# Reading the mutations of a minibinder

The target is a polymerase nucleotidyl transferase domain-containing protein from Bacteroidota.

Target sequence: MKLIENNIQKIFALCKKYKVSKLFVFGSILTDRFNDDSDVDFVVSFNKVEVNDYFDNYFDFKYSLEELFGRKVDLLEEQTIKNPYLKKNVDATKALIYG

Starting binder: SPNYSLEEKRKIYEIGIARMRKTYKDLIEKGNITIEEVKKMKKLVALIRAVLPDKELMKKHRGFLDNLEADLDEILRILKAQ

Modelled complex:
């Protein structure tokens, strides 16, 4: 969580810019196994954007987070989580960052 | 939560399909597809499928997406075996 805490104001600015409704972290960042080689795993939901901006908004947000952290980000949009087992596990372990 | 109308969802879906067709065409013509490019295209497929229910409004492009995803899976397996 130190990575999030050290960048929290920049994360909030990106969330506002890209119309993020809620942002959560999950996975290894919440454990003592998180290290400099770990991906950062997020779950996101967005407010409504213009239809022509829908995909660019998603990818530009993802890449902006990657640039901020200097590493890969796995960005899961909440509505794309179809597997009930995965959804239950993510919901049980996620931590709210924004929203 | 965002509340897109059915008309808006149809438009987003068609934009996604057009984007995927162009991206795949450009990568095939360029050659030397990378693992990261394949992962990006698979993410785009997932986002497109999530916009509309699979069996309602996707029939027009379902064959394209199914075939593309199968191709991407095979490419990924080949690249990872190297």
């Amino acid at each position: 969580m130190k990575l999030i805490e050290n960048n929290i104001q920049k994360i909030f600015a990106l969330c506002k810019k890209y119309k993020v409704s809620k942002l959560f972290v999950f996975g290894s960042i919440l454990t003592d196994r998180f290290n400099d080689d770990s991906d950062v795993d997020f779950v996101v939901s967005f407010n409504k954007v213009e239809v022509n901006d829908y995909f660019d908004n998603y990818f530009d947000f993802k890449y902006s987070l990657e640039e901020l952290f200097g590493r890969k980000v796995d960005l899961l949009e909440e509505q794309t989580i179809k597997n009930p087992y995965l959804k239950k596990n993510v919901d049980a372990t996620k931590a709210l960052i924004y929203g | 939560s965002p509340n897109y109308s059915l008309e808006e969802k149809r438009k987003i879906y068609e934009i996604g399909i057009a984007r995927m067709r162009k991206t795949y065409k450009d990568l095939i013509e360029k050659g030397n597809i990378t693992i990261e490019e394949v992962k990006k295209m698979k993410k785009l497929v997932a986002l497109i499928r999530a916009v509309l229910p699979d069996k309602e409004l996707m029939k027009k492009h379902r064959g394209f997406l199914d075939n593309l995803e199968a191709d991407l899976d095979e490419i990924l397996r080949i690249l990872k075996a190297q």

All structures and binding outcomes here are computed predictions, not measurements.

## Design 1

Problem: Is E to D at binder position 36 a gain or a loss for binding?

Solution: A predicted gain, and the new baseline. Both acids form a salt bridge from helix 2 to target K72, while binder K43 loses its bridge to target D74. These contacts leave the improvement unexplained.

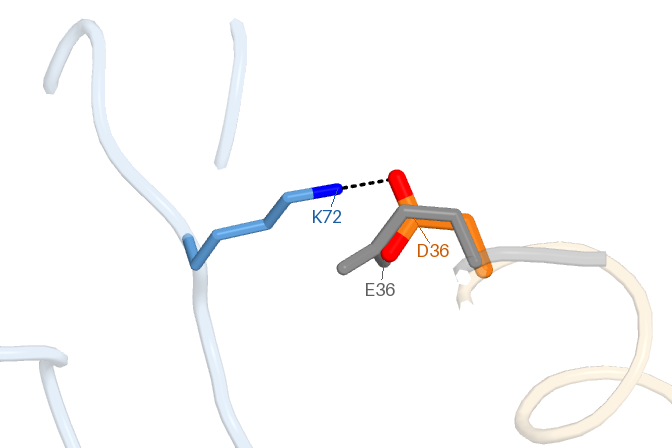
E to D at position 36 beside target K72, with the old side chain gray, the new one orange and target residues blue. In every panel, a dashed line is a polar contact in that particular model; only those that persist from model to model count as bonds in the text.

## Design 2

Problem: Is K to M at position 43 better, worse or the same as the baseline?

Solution: Predicted to be better, so it is kept. On helix 2, lysine touches target Y58 and F59, and methionine only Y58. An uncharged chain may suit this aromatic patch. Binder S1 and A46 pick up target Q79 and T80, respectively, although binder K40 loses its F59 contact and Y63 hydrogen bond.

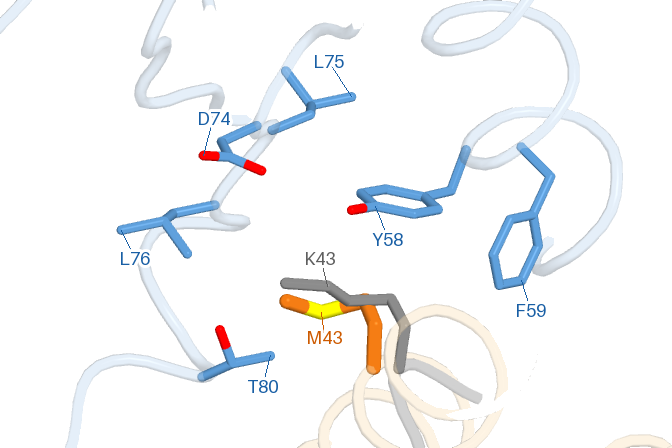
K to M at position 43, with target Y58, F59 and L76.

## Design 3

Problem: Do Y to N at position 4, E to I at 8 and I to F at 12 cost affinity?

Solution: Yes, predicted affinity falls sharply. The original residues cover target K48, V51, Y54 and F55, with a salt bridge to K48 and a hydrogen bond to the V49 backbone. The variant cannot be placed reliably, so its contacts are unknown.

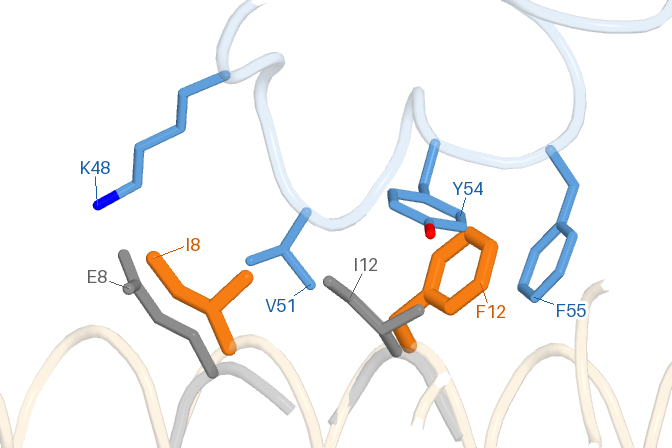
I to F at position 12 and E to I at 8, overlaid on the earlier pose, with target K48, V51, Y54 and F55.

## Design 4

Problem: Is combining P to M at position 2, M to K at 43 and R to D at 62 beneficial, detrimental or neutral?

Solution: Strongly detrimental, as modelled. Position 2 releases target N47 and K48, position 43 trades target Y58 for F59, and contacts with target Q79 and T80 are lost. Position 62 stays outside the interface. Undoing design 2 plausibly contributes.

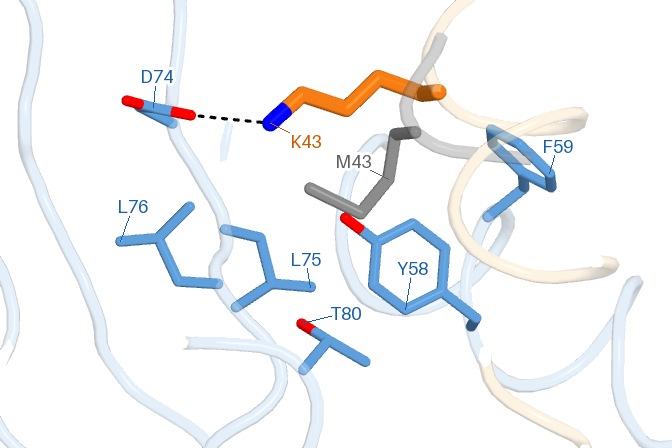
M to K at position 43, with target Y58, F59 and L76.

## Design 5

Problem: Do K to I at position 11, D to Q at 36 and A to V at 50 bring a gain or a loss?

Solution: Seemingly neither; the prediction is a wash. Binder I11 sits closer against target V51, and binder V50 adds target T80, but Q36 gives up the salt bridge to target K72. Extra packing may offset that loss. The baseline stays.

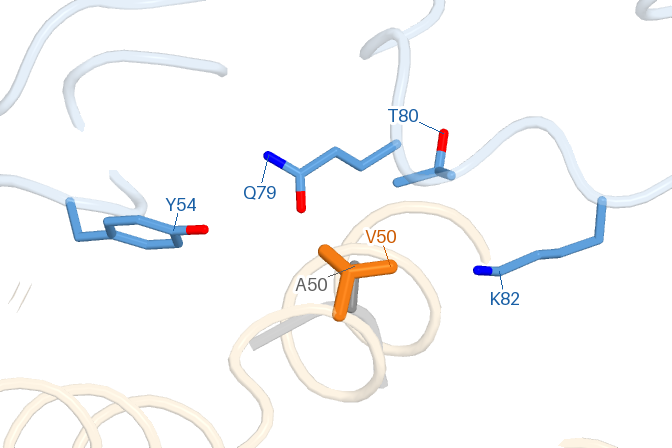
A to V at position 50, with target Y54, Q79 and T80.

## Design 6

Problem: How does K to V at position 40 compare with the baseline?

Solution: Predicted binding is about the same, and lysine stays. This helix 2 position swaps packing against target Y63 for F59, apparently an even exchange of aromatic partners.

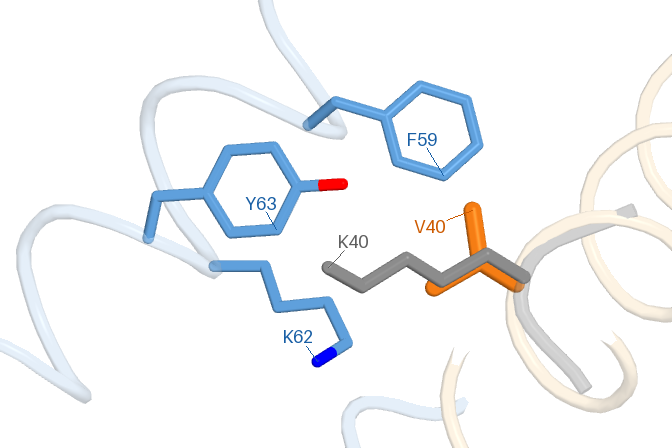
K to V at position 40, with target F59, K62 and Y63.

## Design 7

Problem: Is affinity lost with K to L at position 11, K to D at 40 and D to K at 71?

Solution: No, predicted affinity rises, and all three enter the baseline. Where lysine rested against target Y63, D40 hydrogen-bonds to it, touches target F59 and forms a salt bridge with target K62. Position 11 still only grazes target V51, and 71 makes no lasting contact. The charge pairing looks helpful, but no mutation can be credited alone.

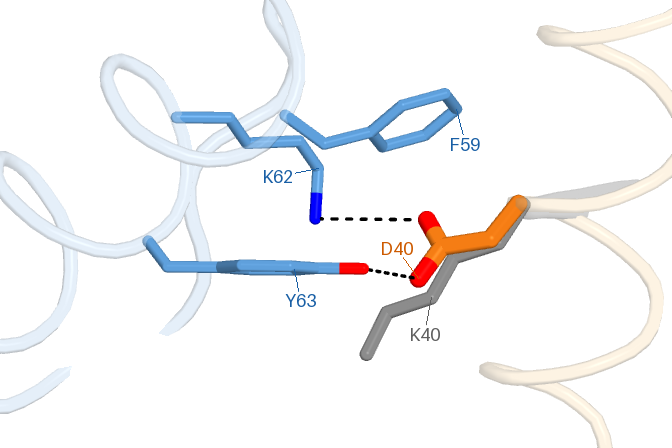
K to D at position 40, with target F59, K62 and Y63.

## Design 8

Problem: Which label fits Y to F at position 4: beneficial, detrimental or neutral?

Solution: Neutral in the prediction, and not adopted. The ring of this loop residue still lies against target K48 and Y54. Removing the hydroxyl ends a hydrogen bond to the target V49 backbone, which therefore seems dispensable.

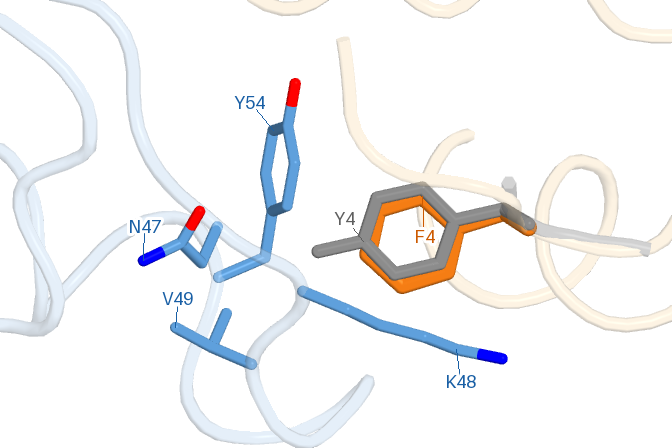
Y to F at position 4, with target K48, V49 and Y54.

## Design 9

Problem: Would you call I to Y at position 15, A to Y at 50 and V to F at 51 a gain or a loss?

Solution: A large predicted loss. Positions 50 and 51 keep their partners, target Q79 and Y54, but position 15 loses target F55. Binder Y4 also leaves target Y54, and binder L47 shifts from target F59 to Y54. The added rings may crowd the interface.

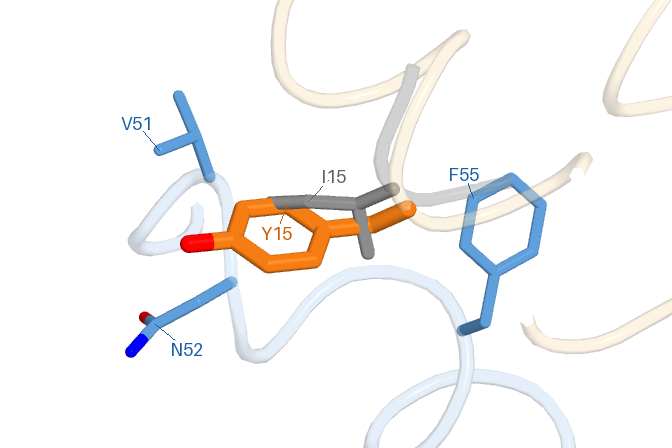
I to Y at position 15, with target V51, N52 and F55.

## Design 10

Problem: Is I to L at position 12 better, worse or the same?

Solution: About the same, as computed, so isoleucine stays. Either isomer reaches from helix 1 to target V51, Y54 and F55, suggesting that both aliphatic shapes fit, even though binder Y4 and V51 lose touch with target Y54.

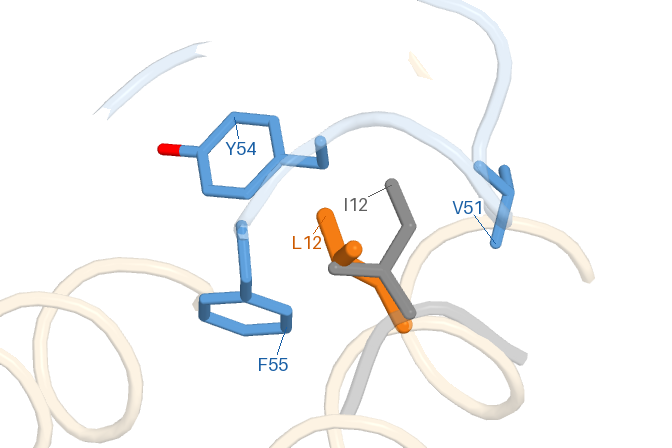
I to L at position 12, with target V51, Y54 and F55.

## Design 11

Problem: Do R to K at position 19, T to A at 23 and D to E at 36 lower affinity?

Solution: No, predicted affinity is preserved, and the baseline stands. Like arginine, K19 touches target F55 and pairs with target D56. Position 23 has no stable partner. Binder E36 still touches target K72, but without the salt bridge.

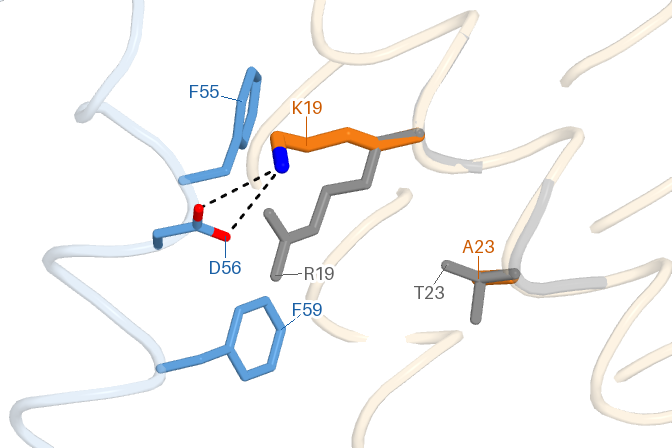
R to K at position 19 and T to A at 23, with target F55, D56 and F59.

## Design 12

Problem: Are I to H at position 15, R to I at 19 and M to I at 43 together beneficial, detrimental or neutral?

Solution: Neutral by prediction, and none is kept. Binder H15 retains only target N52, and I19 loses the bridge to target D56. Binder I43 keeps target Y58 and trades L76 for F59. Either the lost contacts matter little or the mutations compensate for one another.

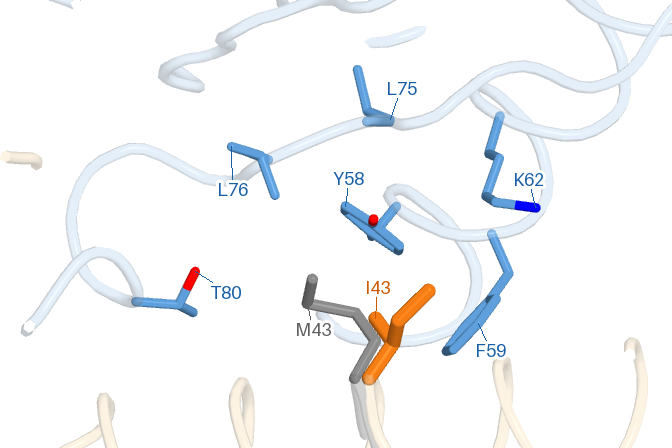
M to I at position 43, with target Y58, F59 and L76.

## Design 13

Problem: Is D to M at position 40 a gain or a loss?

Solution: A predicted wash, so aspartate stays. Methionine keeps target F59 but forfeits the K62 salt bridge and Y63 hydrogen bond. This cautions against attributing design 7 to those polar contacts alone.

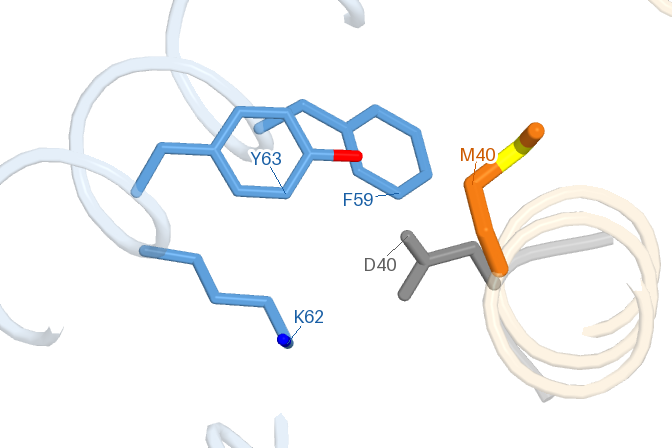
D to M at position 40, with target F59, K62 and Y63.

## Design 14

Problem: With P to W at position 2, G to W at 16 and D to L at 40, is binding better, worse or the same?

Solution: Predicted to be far worse. In the baseline, binder P2 rests against target N47 and K48, and G16 just brushes target F55. Tryptophan may be too bulky at either site, but the variant's pose is too uncertain to tell.

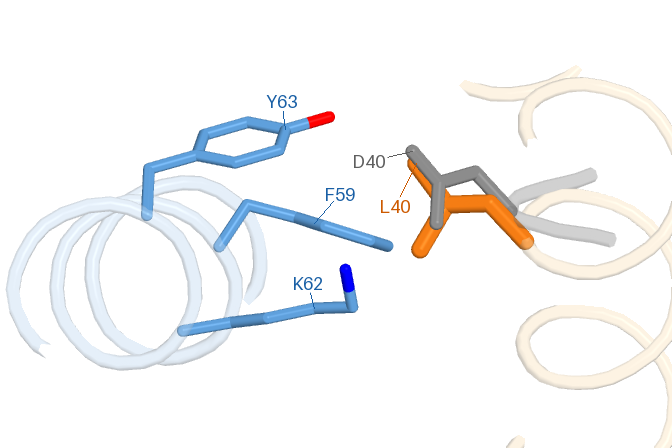
D to L at position 40, with target F59, K62 and Y63.

## Design 15

Problem: Does affinity drop with D to E at position 36, L to I at 52 and K to E at 80?

Solution: No, modelled affinity holds, and the baseline is unchanged. Binder E36 touches target K72 but loses the salt bridge and approaches the like-charged target E66, apparently at little cost in this combination. Positions 52 and 80 make no consistent contact.

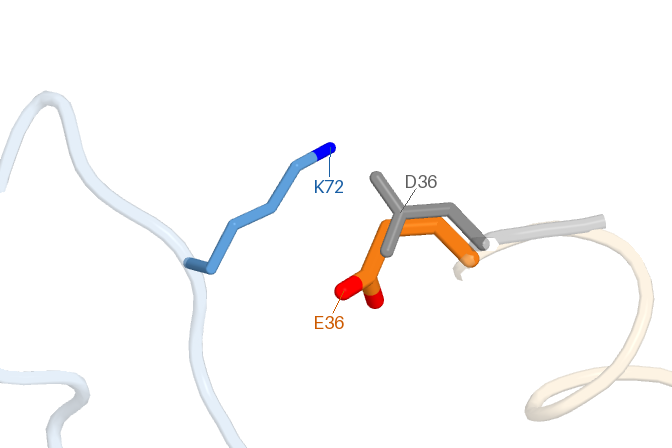
D to E at position 36, with target K72.

## Design 16

Problem: How would you label N to H at position 3, D to F at 40 and L to Y at 44: beneficial, detrimental or neutral?

Solution: Highly detrimental in the prediction. Position 3 exchanges a backbone hydrogen bond to target K48 for packing, and F40 loses aspartate's polar contacts. Binder Y44 still meets target F55 and F59, but binder I15 and R19 lose F55. The larger rings may push helix 1 away.

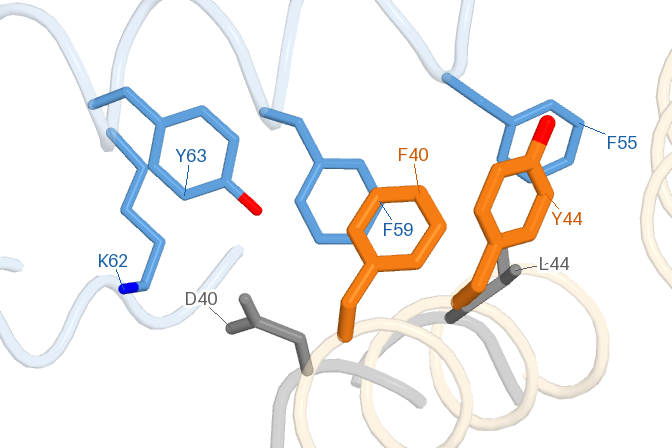
D to F at position 40 and L to Y at 44, with target F55, F59, K62 and Y63.

## Design 17

Problem: Do S to D at position 1, I to P at 12 and L to Y at 44 amount to a gain or a loss?

Solution: A steep predicted loss. Binder positions 1 to 3 release target Q79, N47 and K48, and P12 loses target Y54 and F55. Proline may distort helix 1. Binder Y44 keeps its partners, though it also appears in design 16 and could contribute.

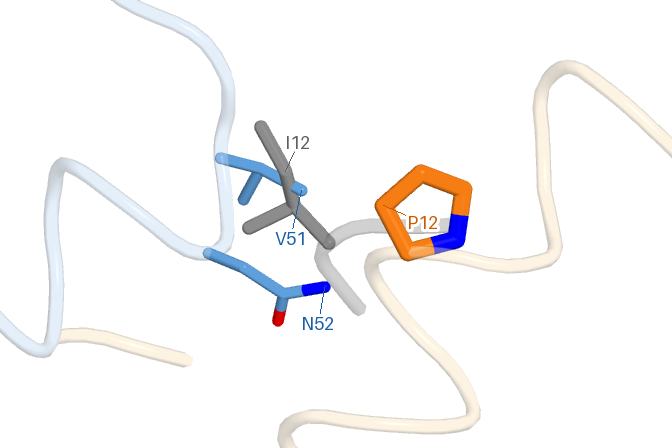
I to P at position 12, with the old binder overlaid on the new pose beside target V51 and N52.

## What this target wants from a binder

Design 7 is the best overall and is predicted to bind far better than the start. It carries K to L at position 11, E to D at 36, K to D at 40, K to M at 43 and D to K at 71.

Final binder: SPNYSLEEKRLIYEIGIARMRKTYKDLIEKGNITIDEVKDMKMLVALIRAVLPDKELMKKHRGFLDNLEAKLDEILRILKAQ

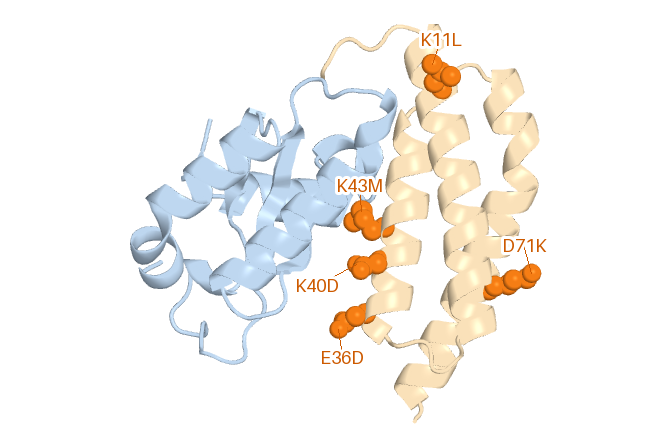
The final complex, with the target pale blue, the binder pale orange and side chains that differ from the start as orange spheres.

The predictions favor an aliphatic face, formed by binder I12, I15, M43, L44, L47, I48 and V51, against target Y54, F55, Y58 and F59. Methionine outperforms lysine at 43, and leucine serves as well as isoleucine at 12. In the opening loop, binder P2 and either tyrosine or phenylalanine at 4 cover target K48.

Around this face, binder E8, R19, D36 and D40 pair with the opposite charges of target K48, D56, K72 and K62. Aspartate beats glutamate at 36 when tested alone, yet designs lacking the bridge at 19, 36 or 40 can hold their predicted affinity.

The predictions disfavor combinations that add several bulky rings, put proline in helix 1 or strip contacts from the opening loop. Every large loss involves several mutations, so these warnings apply most firmly to the combinations.